# Nanobody variants against a streptococcal GFA family protein

The target, a GFA family protein from Streptococcus: MIKGSCLCGKVTYEVTELISPIVFCHCSFCRKASSTAFSANALVDLASFQLLSGQEALVIYESSPRKIRHYCKQCHSQLYHTKADMPGQLTLKLGTIDRCDQDLGKLERKHIHDEQTVPWLYSSKINI

The starting nanobody, numbered sequentially along its chain: QVQLQESGGGLVQAGGSLRLSCTTSGRTFVLLRDSWFRQAPGEEREFVGAIRIYEGTTYYADSVKGRFTISRDNAKNTFYLQMNSLKTEDTAVYYCAASIGLSGVDRPESYNYWGQGTQVTVSS

All structures and binding outcomes here are computed predictions, not measurements.

## Step 1

How does mutating the binder's Ile100 to Thr affect the favourability of binding?

Result: It is predicted to fall sharply. Ile100, in CDR3, rests against target Ala84 and Pro87, and with Thr no reliable complex emerges. A smaller, polar side chain probably suits this nonpolar patch poorly. The starting design remains the baseline.

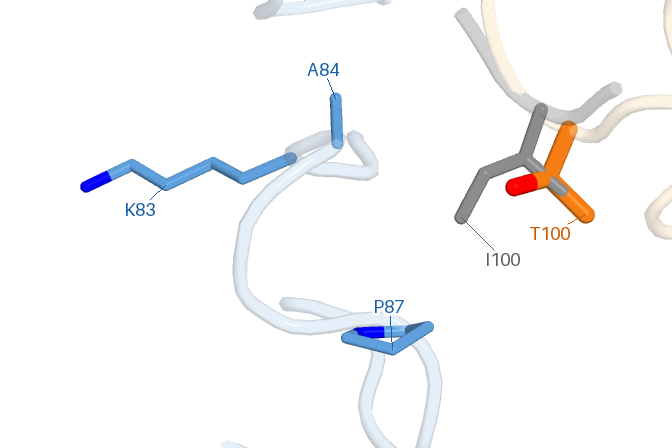
Ile100 to Thr, with the old side chain gray, the new one orange, and target Lys83, Ala84 and Pro87 blue. Here and below, any dashes link polar atoms that lie close in one sampled model; the description keeps to bonds found in a majority of the models.

## Step 2

Would Tyr54 to His hurt the binder's grip on the target?

Result: No, predicted binding holds about steady. In CDR2, Tyr54 lies against target Leu58, Val59 and Ile60. His keeps the Ile60 contact and hydrogen-bonds to the Leu58 backbone, while binder Asn112 gains a bond to the backbone of target Ala84. These bonds may offset the lost packing. The mutation is not kept.

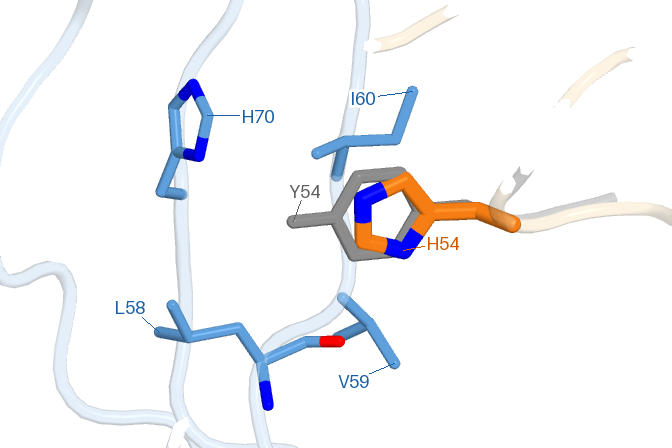
Tyr54 to His beside target Leu58, Val59 and Ile60.

## Step 3

Would a nanobody with Thr28 to Ser and Phe29 to Ser bind more weakly than the baseline, or more strongly?

Result: Far more weakly, by prediction. In CDR1, Thr28 hydrogen-bonds to target Gln55, and Phe29 nestles among target Leu46, Phe49, Leu51, Gln55 and Tyr80. The variant cannot be placed with confidence and is dropped. Emptying that largely hydrophobic site is a plausible cause, though neither mutation is tested alone.

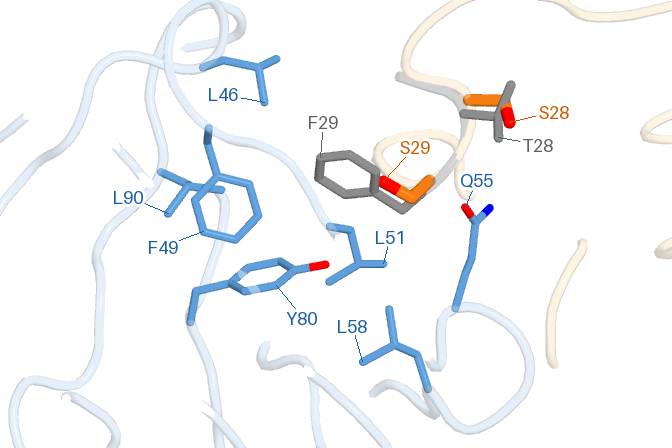
Thr28 to Ser and Phe29 to Ser, overlaid on the earlier pose, near target Phe49, Gln55 and Tyr80.

## Step 4

What happens to binding when the binder takes Phe29 to Asp and Tyr54 to Leu?

Result: It becomes much less favourable in the model, and the baseline stands. No dependable pose is found. Asp would bring a charge into the hydrophobic surroundings of Phe29, while Leu removes the ring lying along target residues 58 to 60. Either could contribute.

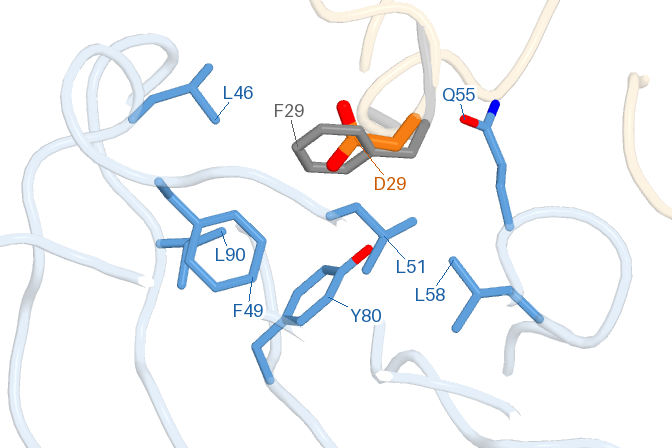
Phe29 to Asp, overlaid on the earlier pose, among target Leu46, Phe49, Leu51 and Tyr80.

## Step 5

Would Glu55 to Ala with Ile100 to Thr loosen the binder's hold?

Result: Yes, predicted binding weakens greatly, so neither is kept. Glu55 only grazes target Ile60, whereas Ile100 sits on target Ala84 and Pro87. The complex becomes uncertain, as in step 1, so Thr100 could account for the loss by itself.

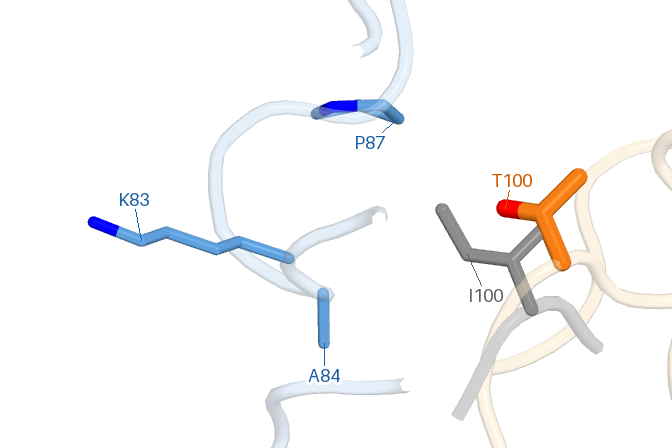
Ile100 to Thr near target Lys83, Ala84 and Pro87.

## Step 6

Would the Arg27 to Lys nanobody bind more weakly or more strongly than the baseline?

Result: More strongly, the prediction suggests. Arg27, in CDR1, hydrogen-bonds to the target backbone at Leu46, Ala47 and Phe49 and leans on Leu46. Lys retains the positive charge and all of these contacts except the Ala47 bond, so the contacts do not explain the gain. This variant becomes the baseline.

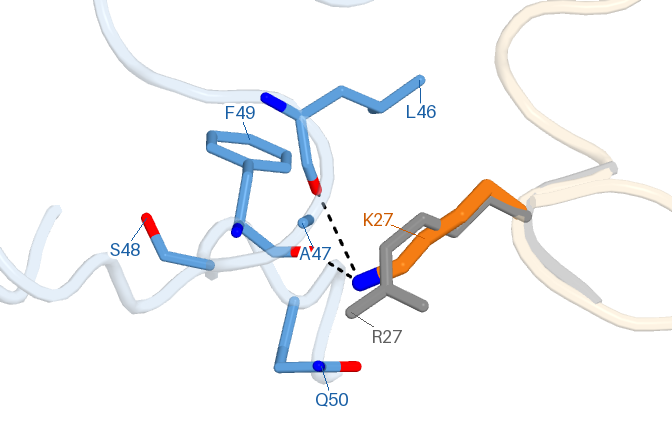
Arg27 to Lys alongside target Leu46, Ala47, Phe49 and Gln50.

## Step 7

How do the binder mutations Val30 to Ile, Leu32 to Phe and Gly101 to Lys affect the favourability of binding?

Result: It drops steeply in the prediction. In the baseline, Val30 meets target Leu46, Leu32 meets target Ile68, and Gly101 just brushes target Ala84. All three replacements are larger, so crowding may be why no convincing complex forms. None is kept.

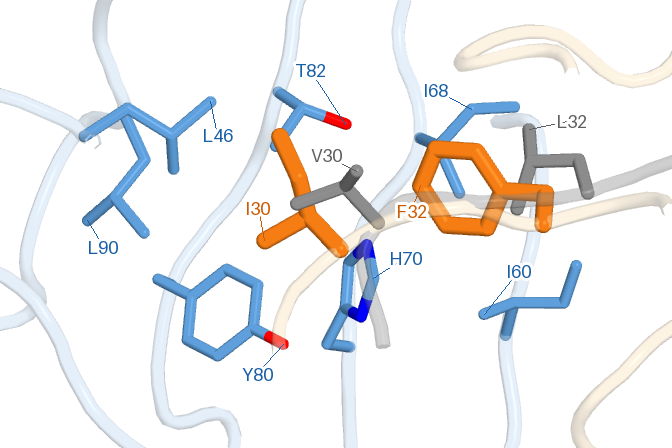
Val30 to Ile and Leu32 to Phe near target Leu46, Ile60, Ile68 and Thr82.

## Step 8

Would Phe29 to Met and Ile100 to Trp hurt the binder's grip?

Result: Yes, it is expected to weaken severely, and both are discarded. The variant has no trustworthy pose. Met lacks the flat ring that fits beside target Phe49 and Tyr80, and Trp may be too bulky at target Ala84 and Pro87. Hydrophobicity alone seems insufficient at one or both sites.

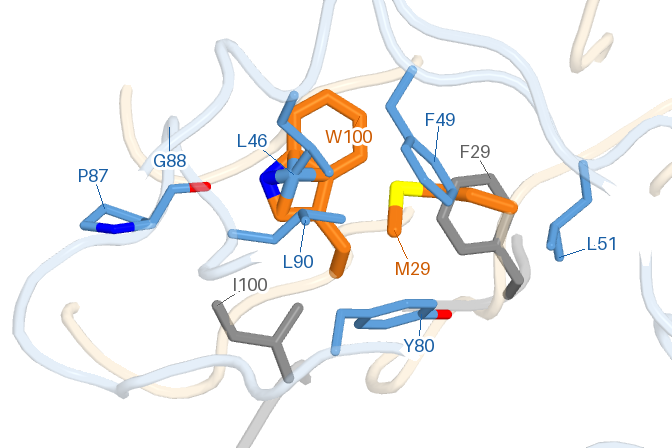
Phe29 to Met and Ile100 to Trp with target Leu46, Phe49, Tyr80 and Pro87.

## Step 9

With Lys27 to Arg, Ile53 to Ser and Tyr54 to His, would the nanobody bind less tightly or more tightly?

Result: Less tightly, as modelled, so the baseline stays. Arg27 regains its backbone bond to target Ala47, His54 touches only target Ile60, and binder position 53 makes no lasting contact either way. Binder Asn112 and Tyr113 pick up contacts with target Pro87. Undoing step 6 probably contributes to the loss, though Ser53 might also alter CDR2's shape.

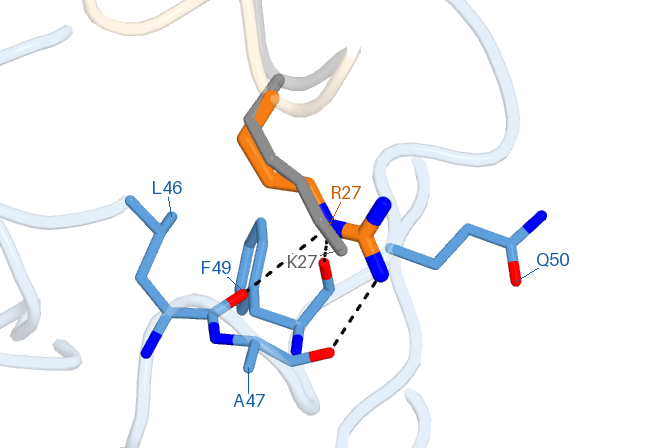
Lys27 to Arg beside target Leu46, Ala47, Phe49 and Gln50.

## Step 10

How is the favourability of binding affected by the binder's Asp34 to Leu and Asn112 to His?

Result: It is predicted to rise, and both mutations join the baseline. In CDR3, Asn112 hardly reaches target Ala84 and Pro87, but His hydrogen-bonds to the Ala84 backbone and rests on Pro87, a dual role suited to its polar ring. Binder Leu102 also gains contact with target Glu62. Position 34, in CDR1, has no steady contact before or after, but could help indirectly.

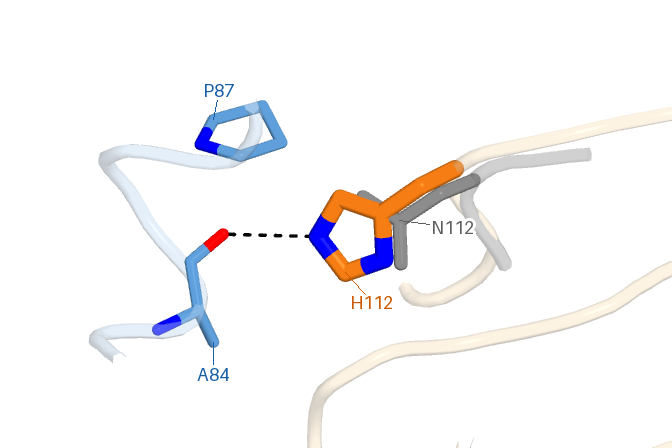
Asn112 to His next to target Ala84 and Pro87.

## Step 11

Would Lys27 to Arg, Tyr54 to His and His112 to Gln weaken the binder's hold?

Result: Yes, computed binding declines, and none is carried forward. In this baseline, Lys27 hydrogen-bonds to target Gln50 and the Phe49 backbone. Arg trades the Gln50 bond for more backbone bonds. His54 gives up target Leu58 and Val59, and Gln112 keeps target Pro87 but loses the Ala84 bond. Since His54 alone was about neutral, positions 27 and 112 are the likelier causes.

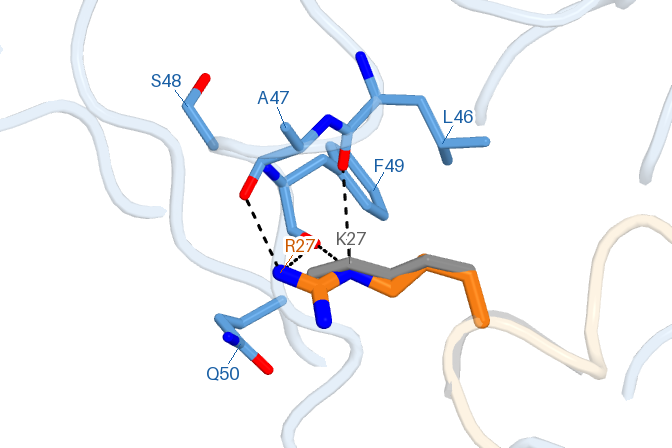
Lys27 to Arg near target Leu46, Ala47, Phe49 and Gln50.

## Step 12

Would a nanobody with Leu32 to Val, Tyr54 to His and Ser103 to Asp bind more weakly or more strongly?

Result: More strongly, according to the prediction, and all three enter the baseline. Ser103, in CDR3, has no steady partner, whereas Asp forms a salt bridge with target Arg66. Val32 preserves contact with target Ile60 and Ile68, and His54 retains only Ile60. The binder's Phe29 backbone also gains a hydrogen bond to target Tyr80, and its Val30 reaches target Thr82. The charge pair is a plausible contributor, but is not tested alone.

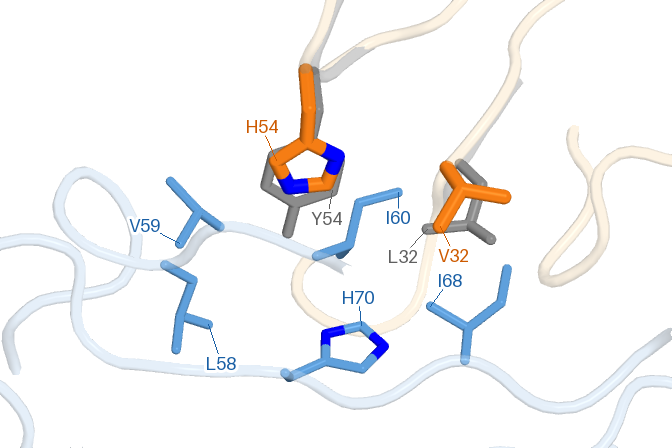
Leu32 to Val and Tyr54 to His with target Leu58, Val59, Ile60 and Ile68.

## Step 13

What do the binder mutations Thr28 to Lys, Phe29 to Trp and His112 to Ile do to the favourability of binding?

Result: It goes far down in the model, leaving the baseline unchanged. Lys28 touches target Gln55 without Thr's hydrogen bond. Trp29, perhaps too large to seat fully, keeps target Leu51 and Gln55 but loses Leu46, Phe49 and Tyr80. The Ile112 side chain cannot hydrogen-bond to target Ala84. Binder Gln1, Lys27 and Val30 lose contacts too, suggesting a wider shift.

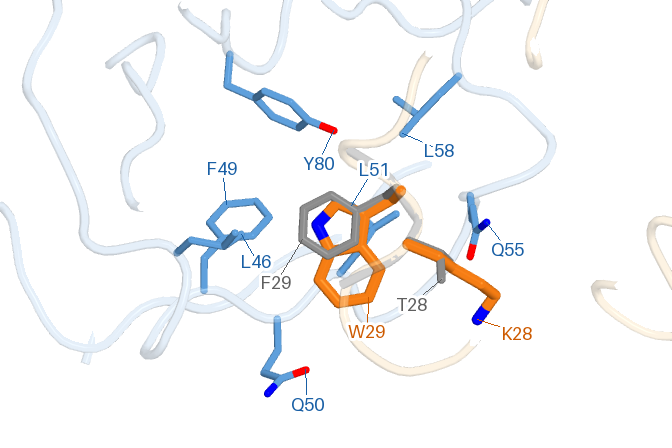
Thr28 to Lys and Phe29 to Trp among target Phe49, Leu51, Gln55 and Tyr80.

## Step 14

Would Phe29 to Gly, Glu55 to Lys and Tyr113 to Asp hurt the binder's grip?

Result: Yes, a large loss is predicted, and the baseline holds. No credible complex is obtained. Glu55 only skims target Ile60, as Tyr113 does target Leu46 and Pro87. Removing the well-packed Phe29 ring is therefore the likeliest cause, although the altered charges may matter too.

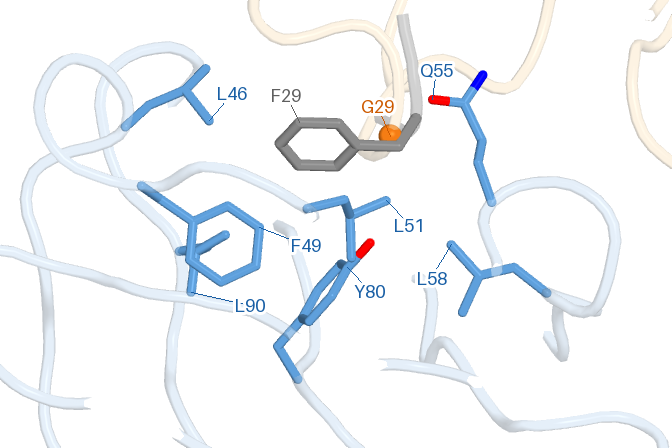
Phe29 to Gly amid target Leu46, Phe49, Leu51 and Tyr80.

## Step 15

Would Val30 to Ile and Glu55 to Met make the nanobody bind more weakly or more strongly?

Result: More weakly, by prediction, so neither is kept. Ile30 stays on target Leu46 but loses Thr82, Met55 finds no consistent partner, and binder Lys27 loses its bond to target Gln50. The larger Ile may fit less well, but its effect cannot be separated from that of Met55.

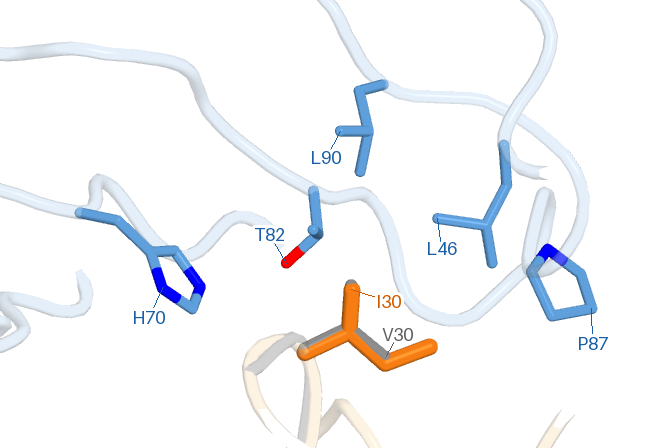
Val30 to Ile near target Leu46, His70 and Thr82.

## What this target wants from a binder

The best design comes from step 12 and is predicted to bind far better than the start. It carries Arg27 to Lys, Leu32 to Val, Asp34 to Leu, Tyr54 to His, Ser103 to Asp and Asn112 to His.

Its sequence: QVQLQESGGGLVQAGGSLRLSCTTSGKTFVLVRLSWFRQAPGEEREFVGAIRIHEGTTYYADSVKGRFTISRDNAKNTFYLQMNSLKTEDTAVYYCAASIGLDGVDRPESYHYWGQGTQVTVSS

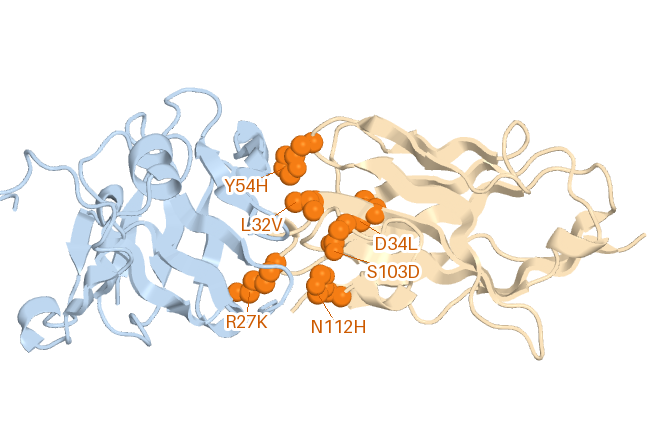
The final complex, with the target pale blue, the binder pale orange, and side chains that differ from the start as orange spheres.

The predictions favor a CDR1 built around Phe29, seated among target Leu46, Phe49, Leu51 and Tyr80. Beside it, Lys27 and Thr28 hydrogen-bond to target Gln50 and Gln55, while compact valines at 30 and 32 cover target Leu46, Thr82, Ile60 and Ile68. In CDR2, either Tyr or His serves at position 54, against target Ile60.

In CDR3, they favor nonpolar Ile100 and hydrogen-bonding His112 at target Ala84 and Pro87, with acidic Asp103 facing target Arg66, though His112 and Asp103 each arrive with other mutations.

They argue against Thr at binder position 100 and prefer Lys to Arg at 27. Every variant replacing Phe29 fares far worse, and both that enlarge Val30 lose ground, always in combination with other changes.